The target is the SH2 domain of human SH2 domain-containing protein 7. Its binding site spans a stretch of beta sheet, the surrounding loops and the end of a helix.

Target sequence: WFHGFITRKQTEQLLRDKALGSFLIRLSDRATGYILSYRGSDRCRHFVINQLRNRRYIISGDTQSHSTLAELVHHYQEAQLEPFKEMLTAAC

Starting design, an 80-residue minibinder: AGEILFDKEDLRLITERKIKKIGEYIKKKRNAERFYRELKKIEKEFEKVLEIEDDEEFERKVLEIKRKLNDLFEAIKAAA

Modelled complex:
């Protein structure tokens, strides 16, 4: 599910025909950290993931941190991405 | 370099949610007045950012707001 440096446009093209919750993680040279991108109910959504000073990862909009990106992804396969009522399903 | 990374509406909703969650966390802390004052400063900055029409500048400023919110939350946790 890690795609390296791909653009938002490329990401949305990859996810356009995928099922709800299909996701990937990518890099951007302008965002500090990683970007989680997924197929939402009406459009693709993109969340920044920051690494905190304690090397844990946190997604924007939430206060809970995780020890690895894999753990973060697994969490949101079981919990909704706030403020949206959407969950991750399958890696793209 | 001119790529817009995020949807403006999504950025607004996510940031508003983060502000709300930090505010709820401050309620659980003693001596909360200082933290509320800092949160209100960031919220006022965010309200000004919402008026920005240029998409690239808007996005850059929202990401600054998010960094300030993360820094504030870490400070609240450390002060416990």

The binder's N-terminal loop lies near target Arg8 and Arg30, helix 1 runs from target Arg43 toward Asp62, and helix 3 passes target Asn50. Residues belong to the binder unless identified as the target's. All structures and binding effects here are computational predictions, with no experimental measurements behind them. Each mutant is made from and compared with the current lead, initially the starting design.

## Mutant 1

Q: What does Glu3Trp + Ile4Gln do in the N-terminal loop?

A: Predicted affinity is much lower. Glu3 originally hydrogen-bonds with target Arg8 and Arg30, which Ile4 only grazes. Tryptophan may suit this basic patch less than an acid does, but the mutant cannot be placed reliably and either mutation could be responsible.

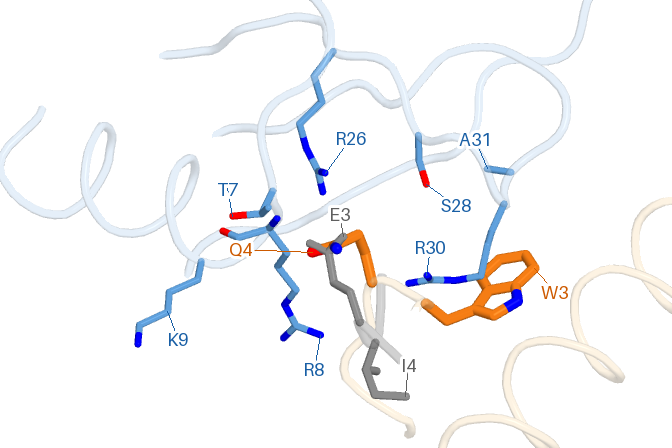
Glu3Trp + Ile4Gln overlaid on the earlier pose, with old side chains gray, new ones orange and target residues, including Arg8 and Arg30, blue. Only one of the repeated predictions is pictured each time, with dashes for its possible hydrogen bonds; the text follows the consensus of the predictions, so the two can differ.

## Mutant 2

Q: Does reversing a charge on helix 3 with Lys61Glu matter?

A: Predicted affinity is essentially unchanged. Neither side chain makes lasting contact with the target, which probably explains the tolerance. The current lead keeps Lys61.

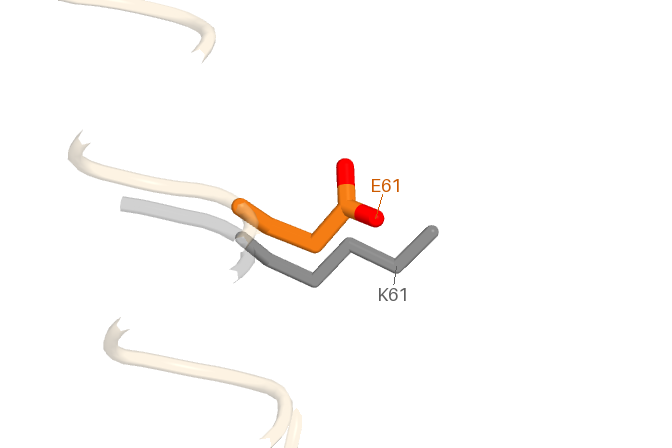
Lys61Glu, with no target residue close enough to show.

## Mutant 3

Q: How does the loop mutation Phe6Ile fare?

A: It is computed to be unfavorable. Phe6 rests against target Ile35, His46 and Val48, and its backbone hydrogen-bonds to target Arg8. The mutant's placement is uncertain, but a shorter, branched side chain may cover these strand residues less well than a flat ring.

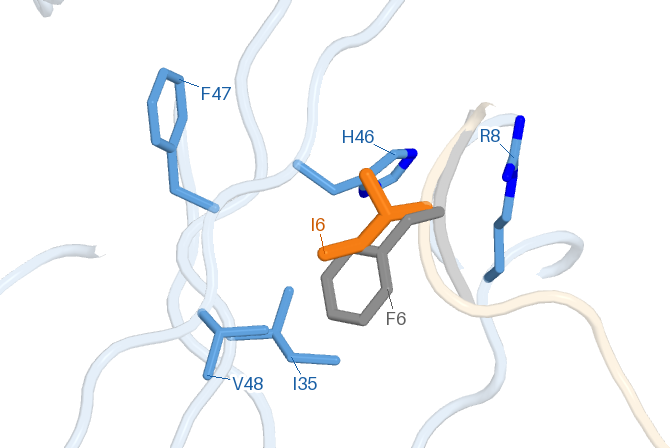
Phe6Ile beside target Ile35, His46 and Val48.

## Mutant 4

Q: What follows from Ile4Glu + Leu13Ala, in the loop and helix 1?

A: Predicted affinity decreases. Ile4 brushes target Arg8 and Arg30, while Leu13 leans on target Phe84. Alanine may give up that hydrophobic contact, although no dependable pose emerges and the two effects cannot be separated.

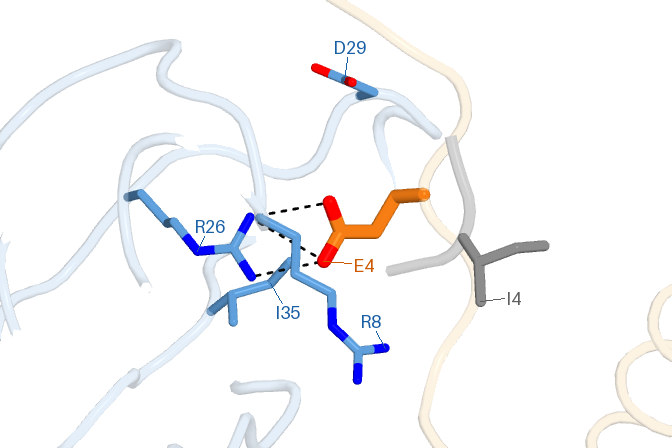
Ile4Glu with target Arg8, Arg26, Asp29 and Ile35.

## Mutant 5

Q: What about Glu3Tyr + Phe73Leu, in the loop and helix 3?

A: Predicted affinity decreases sharply. Glu3 meets target Thr7, Arg8 and Arg30, and Phe73 touches target Thr63. The new contacts are unresolved; losing the acid, shrinking the side chain at position 73, or both could be costly.

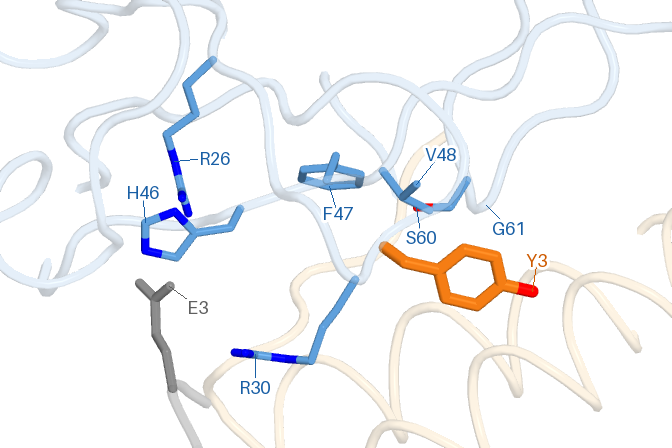
Glu3Tyr overlaid on the earlier pose, with target Arg26, Arg30 and His46.

## Mutant 6

Q: How does Asp7Phe + Asp10Glu perform where the loop joins helix 1?

A: The pair is computed to be strongly unfavorable. Both aspartates form salt bridges with target Arg43, and Asp10 also pairs with target Arg45. No trustworthy pose results. Phenylalanine removes one charge, and glutamate's extra length may misplace the other.

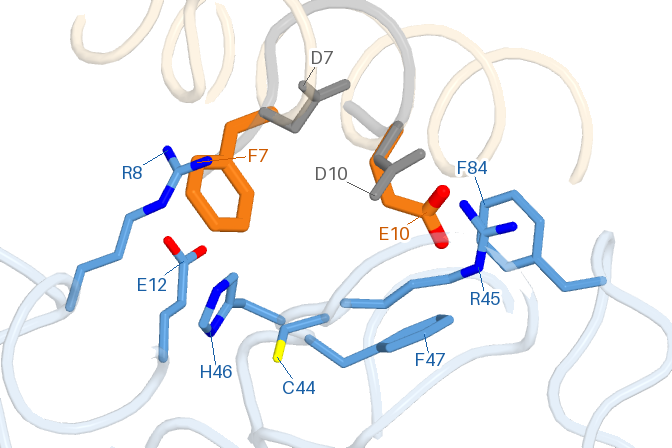
Asp7Phe + Asp10Glu overlaid on the earlier pose, with target Arg45, His46 and Phe84.

## Mutant 7

Q: What happens with Arg67Asp on helix 3?

A: Predicted affinity is higher, and this becomes the current lead. Arg67 has no stable partner, whereas Asp67 just reaches target Asn50. Lys66 replaces Asn70 in hydrogen-bonding to that residue and gains contact with target Val48. The benefit may be indirect, with the new acid helping to position Lys66.

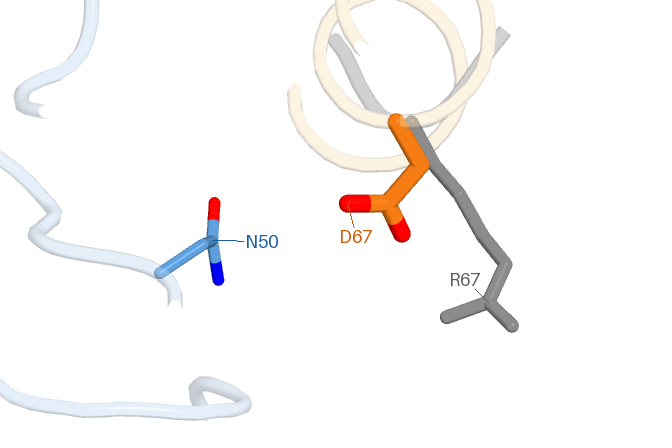
Arg67Asp near target Asn50.

## Mutant 8

Q: How does the loop respond to Ile4Pro?

A: Predicted affinity is lower. Ile4 only skims target Arg8. Pro4 gains a backbone hydrogen bond there, but Glu3 loses its contact with target Thr7 and its hydrogen bond to the target Arg8 backbone. Proline's rigidity may pull its neighbor out of position.

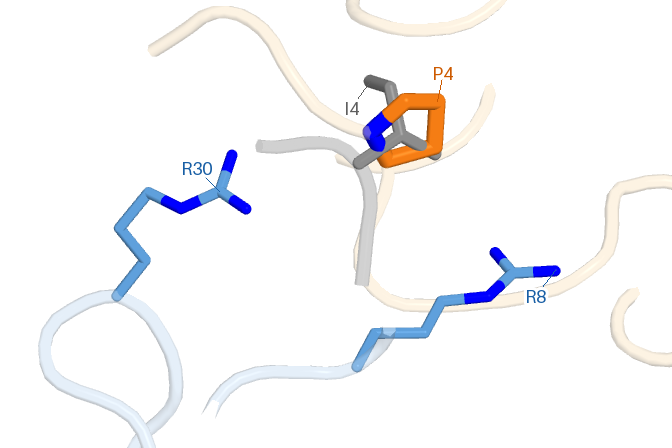
Ile4Pro beside target Arg8 and Arg30.

## Mutant 9

Q: What is the effect of Ile14Gly + Leu63Tyr, on helices 1 and 3?

A: A large decrease in predicted affinity follows. Ile14 nestles among target Phe47, Ser60 and Phe84, while Leu63 scarcely meets target Val48. The mutant has no reliable placement. Glycine could empty a hydrophobic patch and loosen the helix, though tyrosine may contribute too.

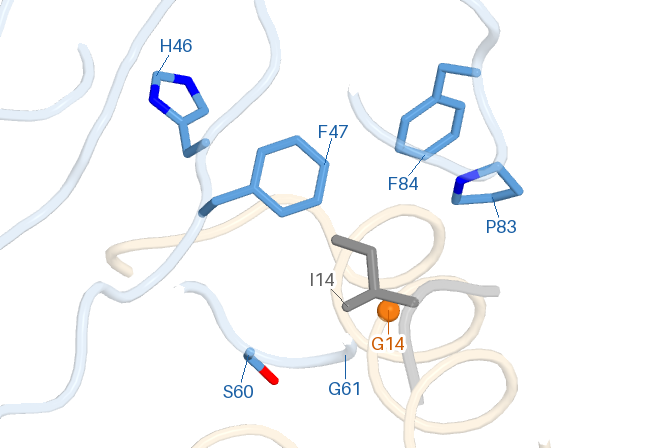
Ile14Gly with target Phe47, Ser60 and Phe84.

## Mutant 10

Q: What does Asn70Phe do on helix 3?

A: Predicted affinity is far lower. Asn70 lightly contacts target Asn50 and Ile58. Phe70 instead lies against target Leu52, and Lys66 loses its hold on target Val48 and Asn50. The bulky ring appears to disrupt more than it adds.

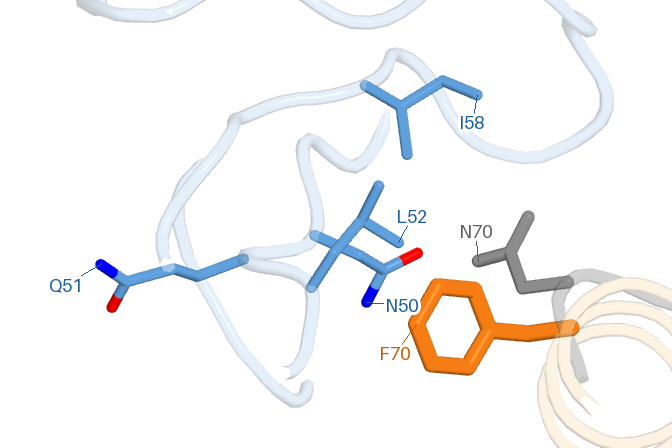
Asn70Phe among target Asn50, Leu52 and Ile58.

## Mutant 11

Q: How does Lys21Arg + Glu74Trp, on helices 1 and 3, compare?

A: It is computed to be unfavorable. Lys21 forms salt bridges to target Asp62 and Glu82, but arginine keeps only the first. Position 74 touches target Leu52 either way. The missing bridge is a plausible cause, though it is not tested alone.

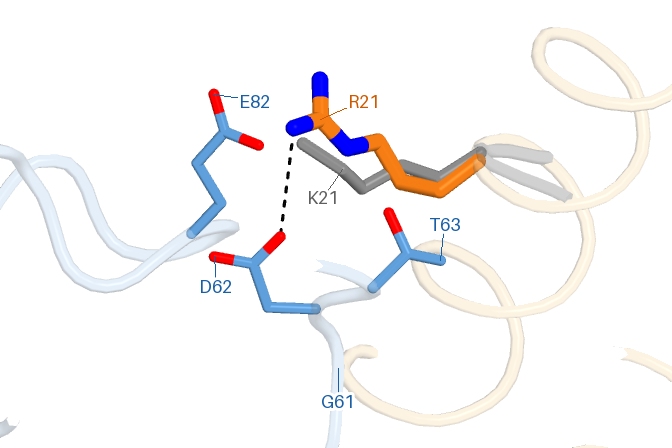
Lys21Arg with target Asp62 and Glu82.

## Mutant 12

Q: What comes of Ile4His + Lys18Arg, in the loop and helix 1?

A: Predicted affinity decreases greatly. His4, like isoleucine, hardly engages the target. Arg18 keeps lysine's contact with target Gly61 and its hydrogen bond to the target Asp62 backbone, but no longer packs against that aspartate. These small differences do not explain so large an effect.

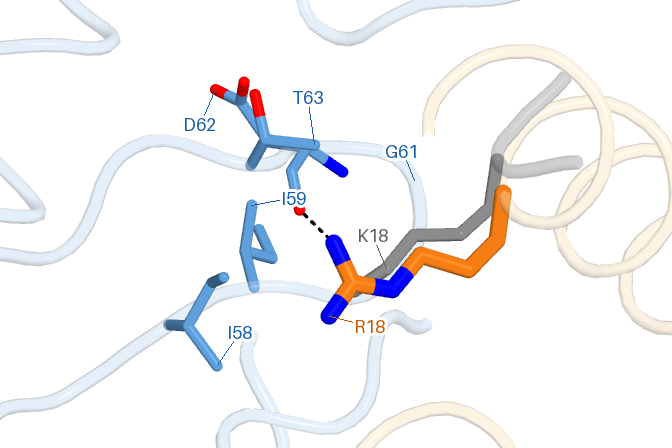
Lys18Arg beside target Gly61 and Asp62.

## Mutant 13

Q: Does trimming one carbon with Ile4Val make a difference?

A: Yes, predicted affinity is lower. Both side chains merely brush target Arg8. However, Glu3 stops packing against target Thr7 and Arg8, while Leu5 picks up target Ala31. As with proline, position 4 seems to influence how the loop sits.

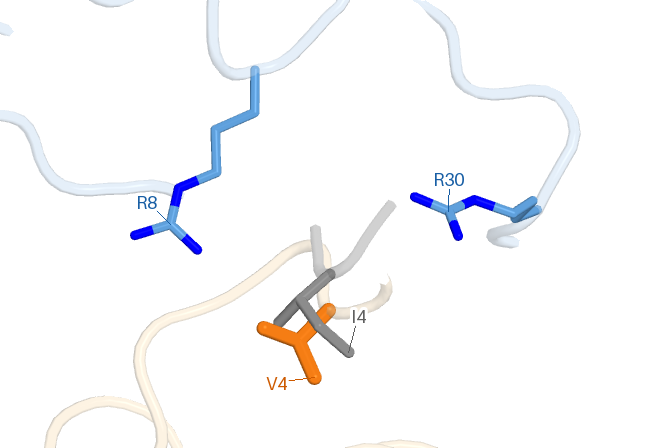
Ile4Val near target Arg8 and Arg30.

## Mutant 14

Q: How does helix 1 take Ile14Ser + Lys18His?

A: The combination is computed to be highly unfavorable. Ser14 gives up target Phe47, Ser60 and Phe84 for a glancing contact with target Pro83. His18 hydrogen-bonds to the backbone of target Gly61 instead of Asp62. Small, polar serine probably suits the aromatic patch poorly, but its share is unknown.

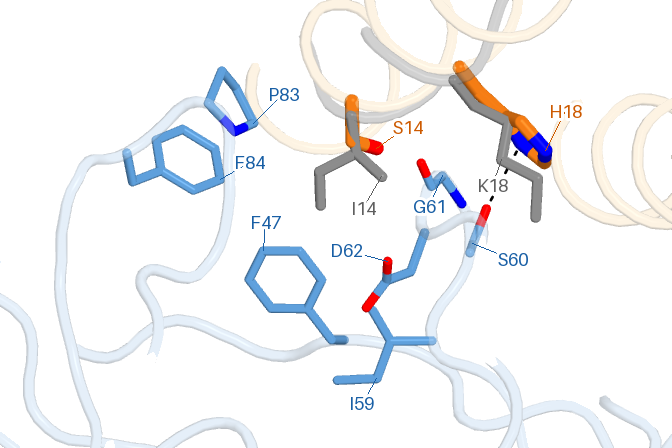
Ile14Ser + Lys18His with target Phe47, Gly61, Asp62 and Phe84.

## Mutant 15

Q: What results from Lys66Leu + Asn70Phe on helix 3?

A: Predicted affinity is much lower. Leu66 retains none of lysine's contacts with target Val48, Asn50 and Ser60, and its side chain cannot hydrogen-bond. Phe70 meets target Leu52 and Ile58, but it is already costly alone, so leucine's effect is unclear.

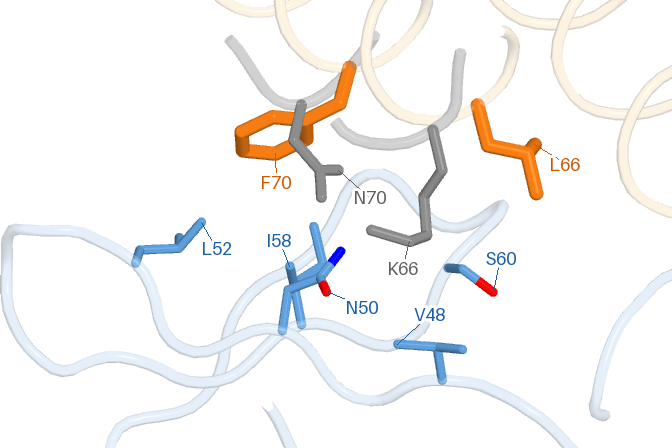
Lys66Leu + Asn70Phe facing target Val48, Asn50, Leu52 and Ile58.

## Mutant 16

Q: What about Leu13Val + Asn70Ser, on helices 1 and 3?

A: Predicted affinity decreases steeply. Val13 sits more firmly on target Pro83 than leucine does, while position 70 trades faint contacts with target Asn50 and Ile58 for target Ser60 and Gly61. Ile14, Arg17 and Lys18 each lose an interaction, suggesting that helix 1 shifts.

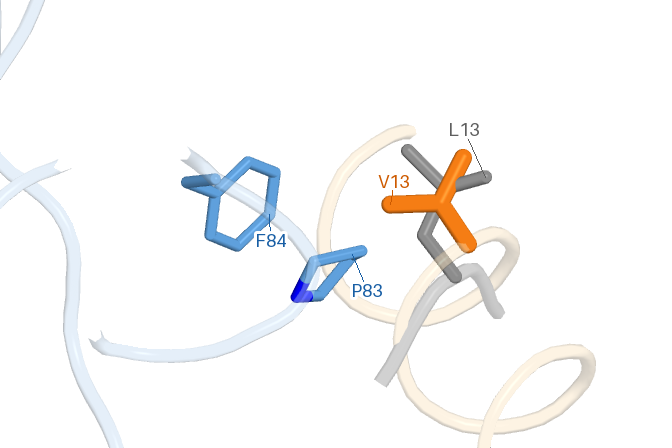
Leu13Val beside target Pro83 and Phe84.

## Mutant 17

Q: How does Asp10Ile + Lys21Arg fare on helix 1?

A: It is computed to be very unfavorable. Asp10 pairs with target Arg43 and Arg45, and Lys21 with target Asp62 and Glu82. The new arrangement is uncertain, but isoleucine cannot form salt bridges, which may compound any cost of arginine.

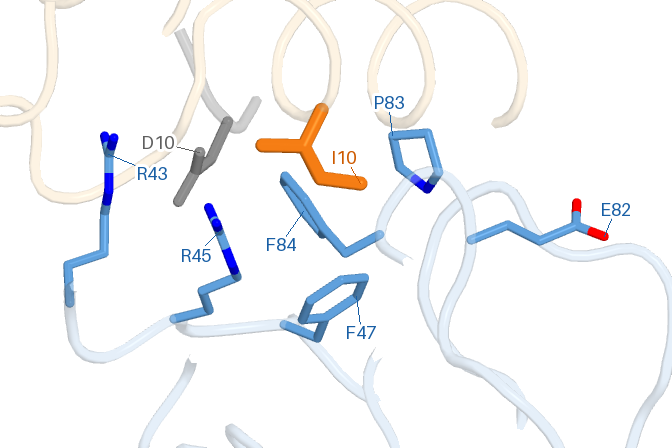
Asp10Ile with target Arg43, Arg45 and Phe84.

## Mutant 18

Q: What does Tyr25Leu + Glu51Lys do on helices 1 and 2?

A: Predicted affinity increases, and both mutations join Arg67Asp in the current lead. Unlike tyrosine, Leu25 settles against target Thr63, while position 51 stays off the interface. Phe73 gains target Leu52 and Ile58, and Asn70 again hydrogen-bonds to target Asn50. The smaller leucine may allow a closer fit, though a charge effect from Lys51 remains possible.

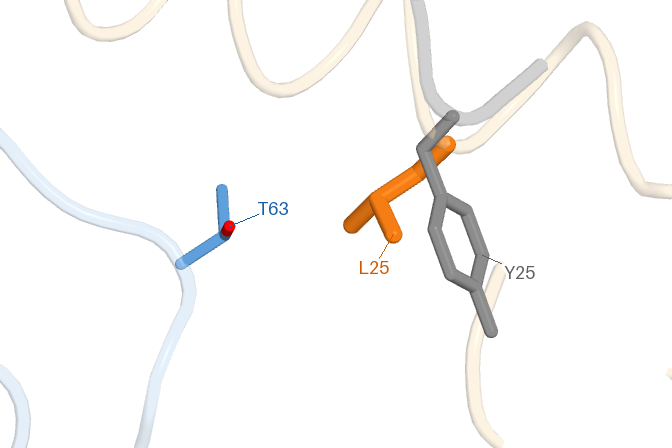
Tyr25Leu beside target Thr63.

## Mutant 19

Q: What happens with Arg17Asn + Lys66Asn, on helices 1 and 3?

A: The pair is computed to be favorable and is carried forward. Asn17 exchanges arginine's salt bridge with target Glu82 for hydrogen bonds to that residue and the target Gly61 backbone. Asn66 still hydrogen-bonds to target Asn50 but leaves target Val48 and Ser60, and Asp71 gains a salt bridge with target Arg53. Short amides may fit these polar partners well, although neither mutation can be credited alone.

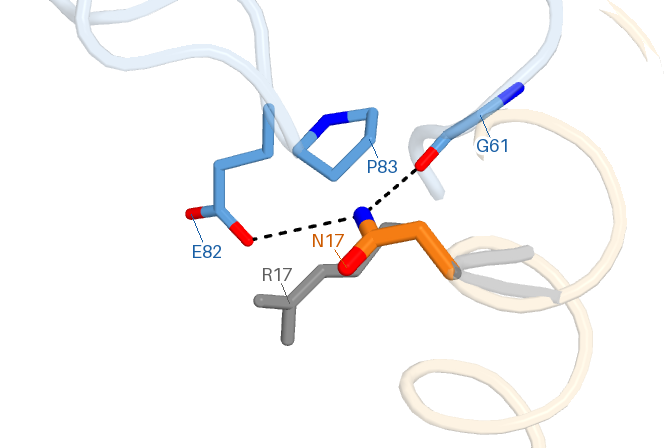
Arg17Asn with target Gly61, Glu82 and Pro83.

## The resulting design

The best design carries Arg17Asn + Tyr25Leu + Glu51Lys + Lys66Asn + Arg67Asp. Its predicted affinity is far higher than the starting design's, and its interface is modelled with confidence.

Final sequence: AGEILFDKEDLRLITENKIKKIGELIKKKRNAERFYRELKKIEKEFEKVLKIEDDEEFERKVLEINDKLNDLFEAIKAAA

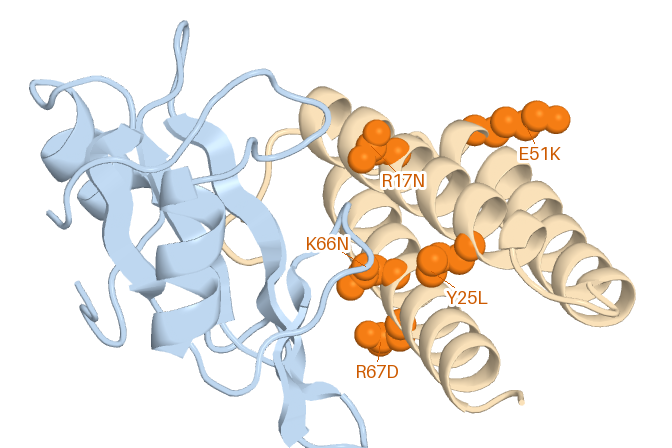
The final complex, with the target pale blue, the binder pale orange and side chains that differ from the start as orange spheres.

## What this target wants

The predictions favor acids at binder positions 3, 7 and 10, facing the target's arginines, and lysine at 21 between target Asp62 and Glu82. They favor an aromatic ring at 6 over the target's strands and a hydrophobic isoleucine at 14 against target Phe47 and Phe84. In the best model, Leu25 and Phe73 add packing around target Thr63, Asn17 and Lys18 hydrogen-bond to the target's backbone, and Asn66 and Asn70 engage target Asn50, with Asp67 alongside.

Single mutations argue against phenylalanine at 70, isoleucine at 6, and proline or valine at 4. Paired mutations suggest, less directly, avoiding loss of the N-terminal acids, small residues at 14, and arginine in place of Lys18 or Lys21.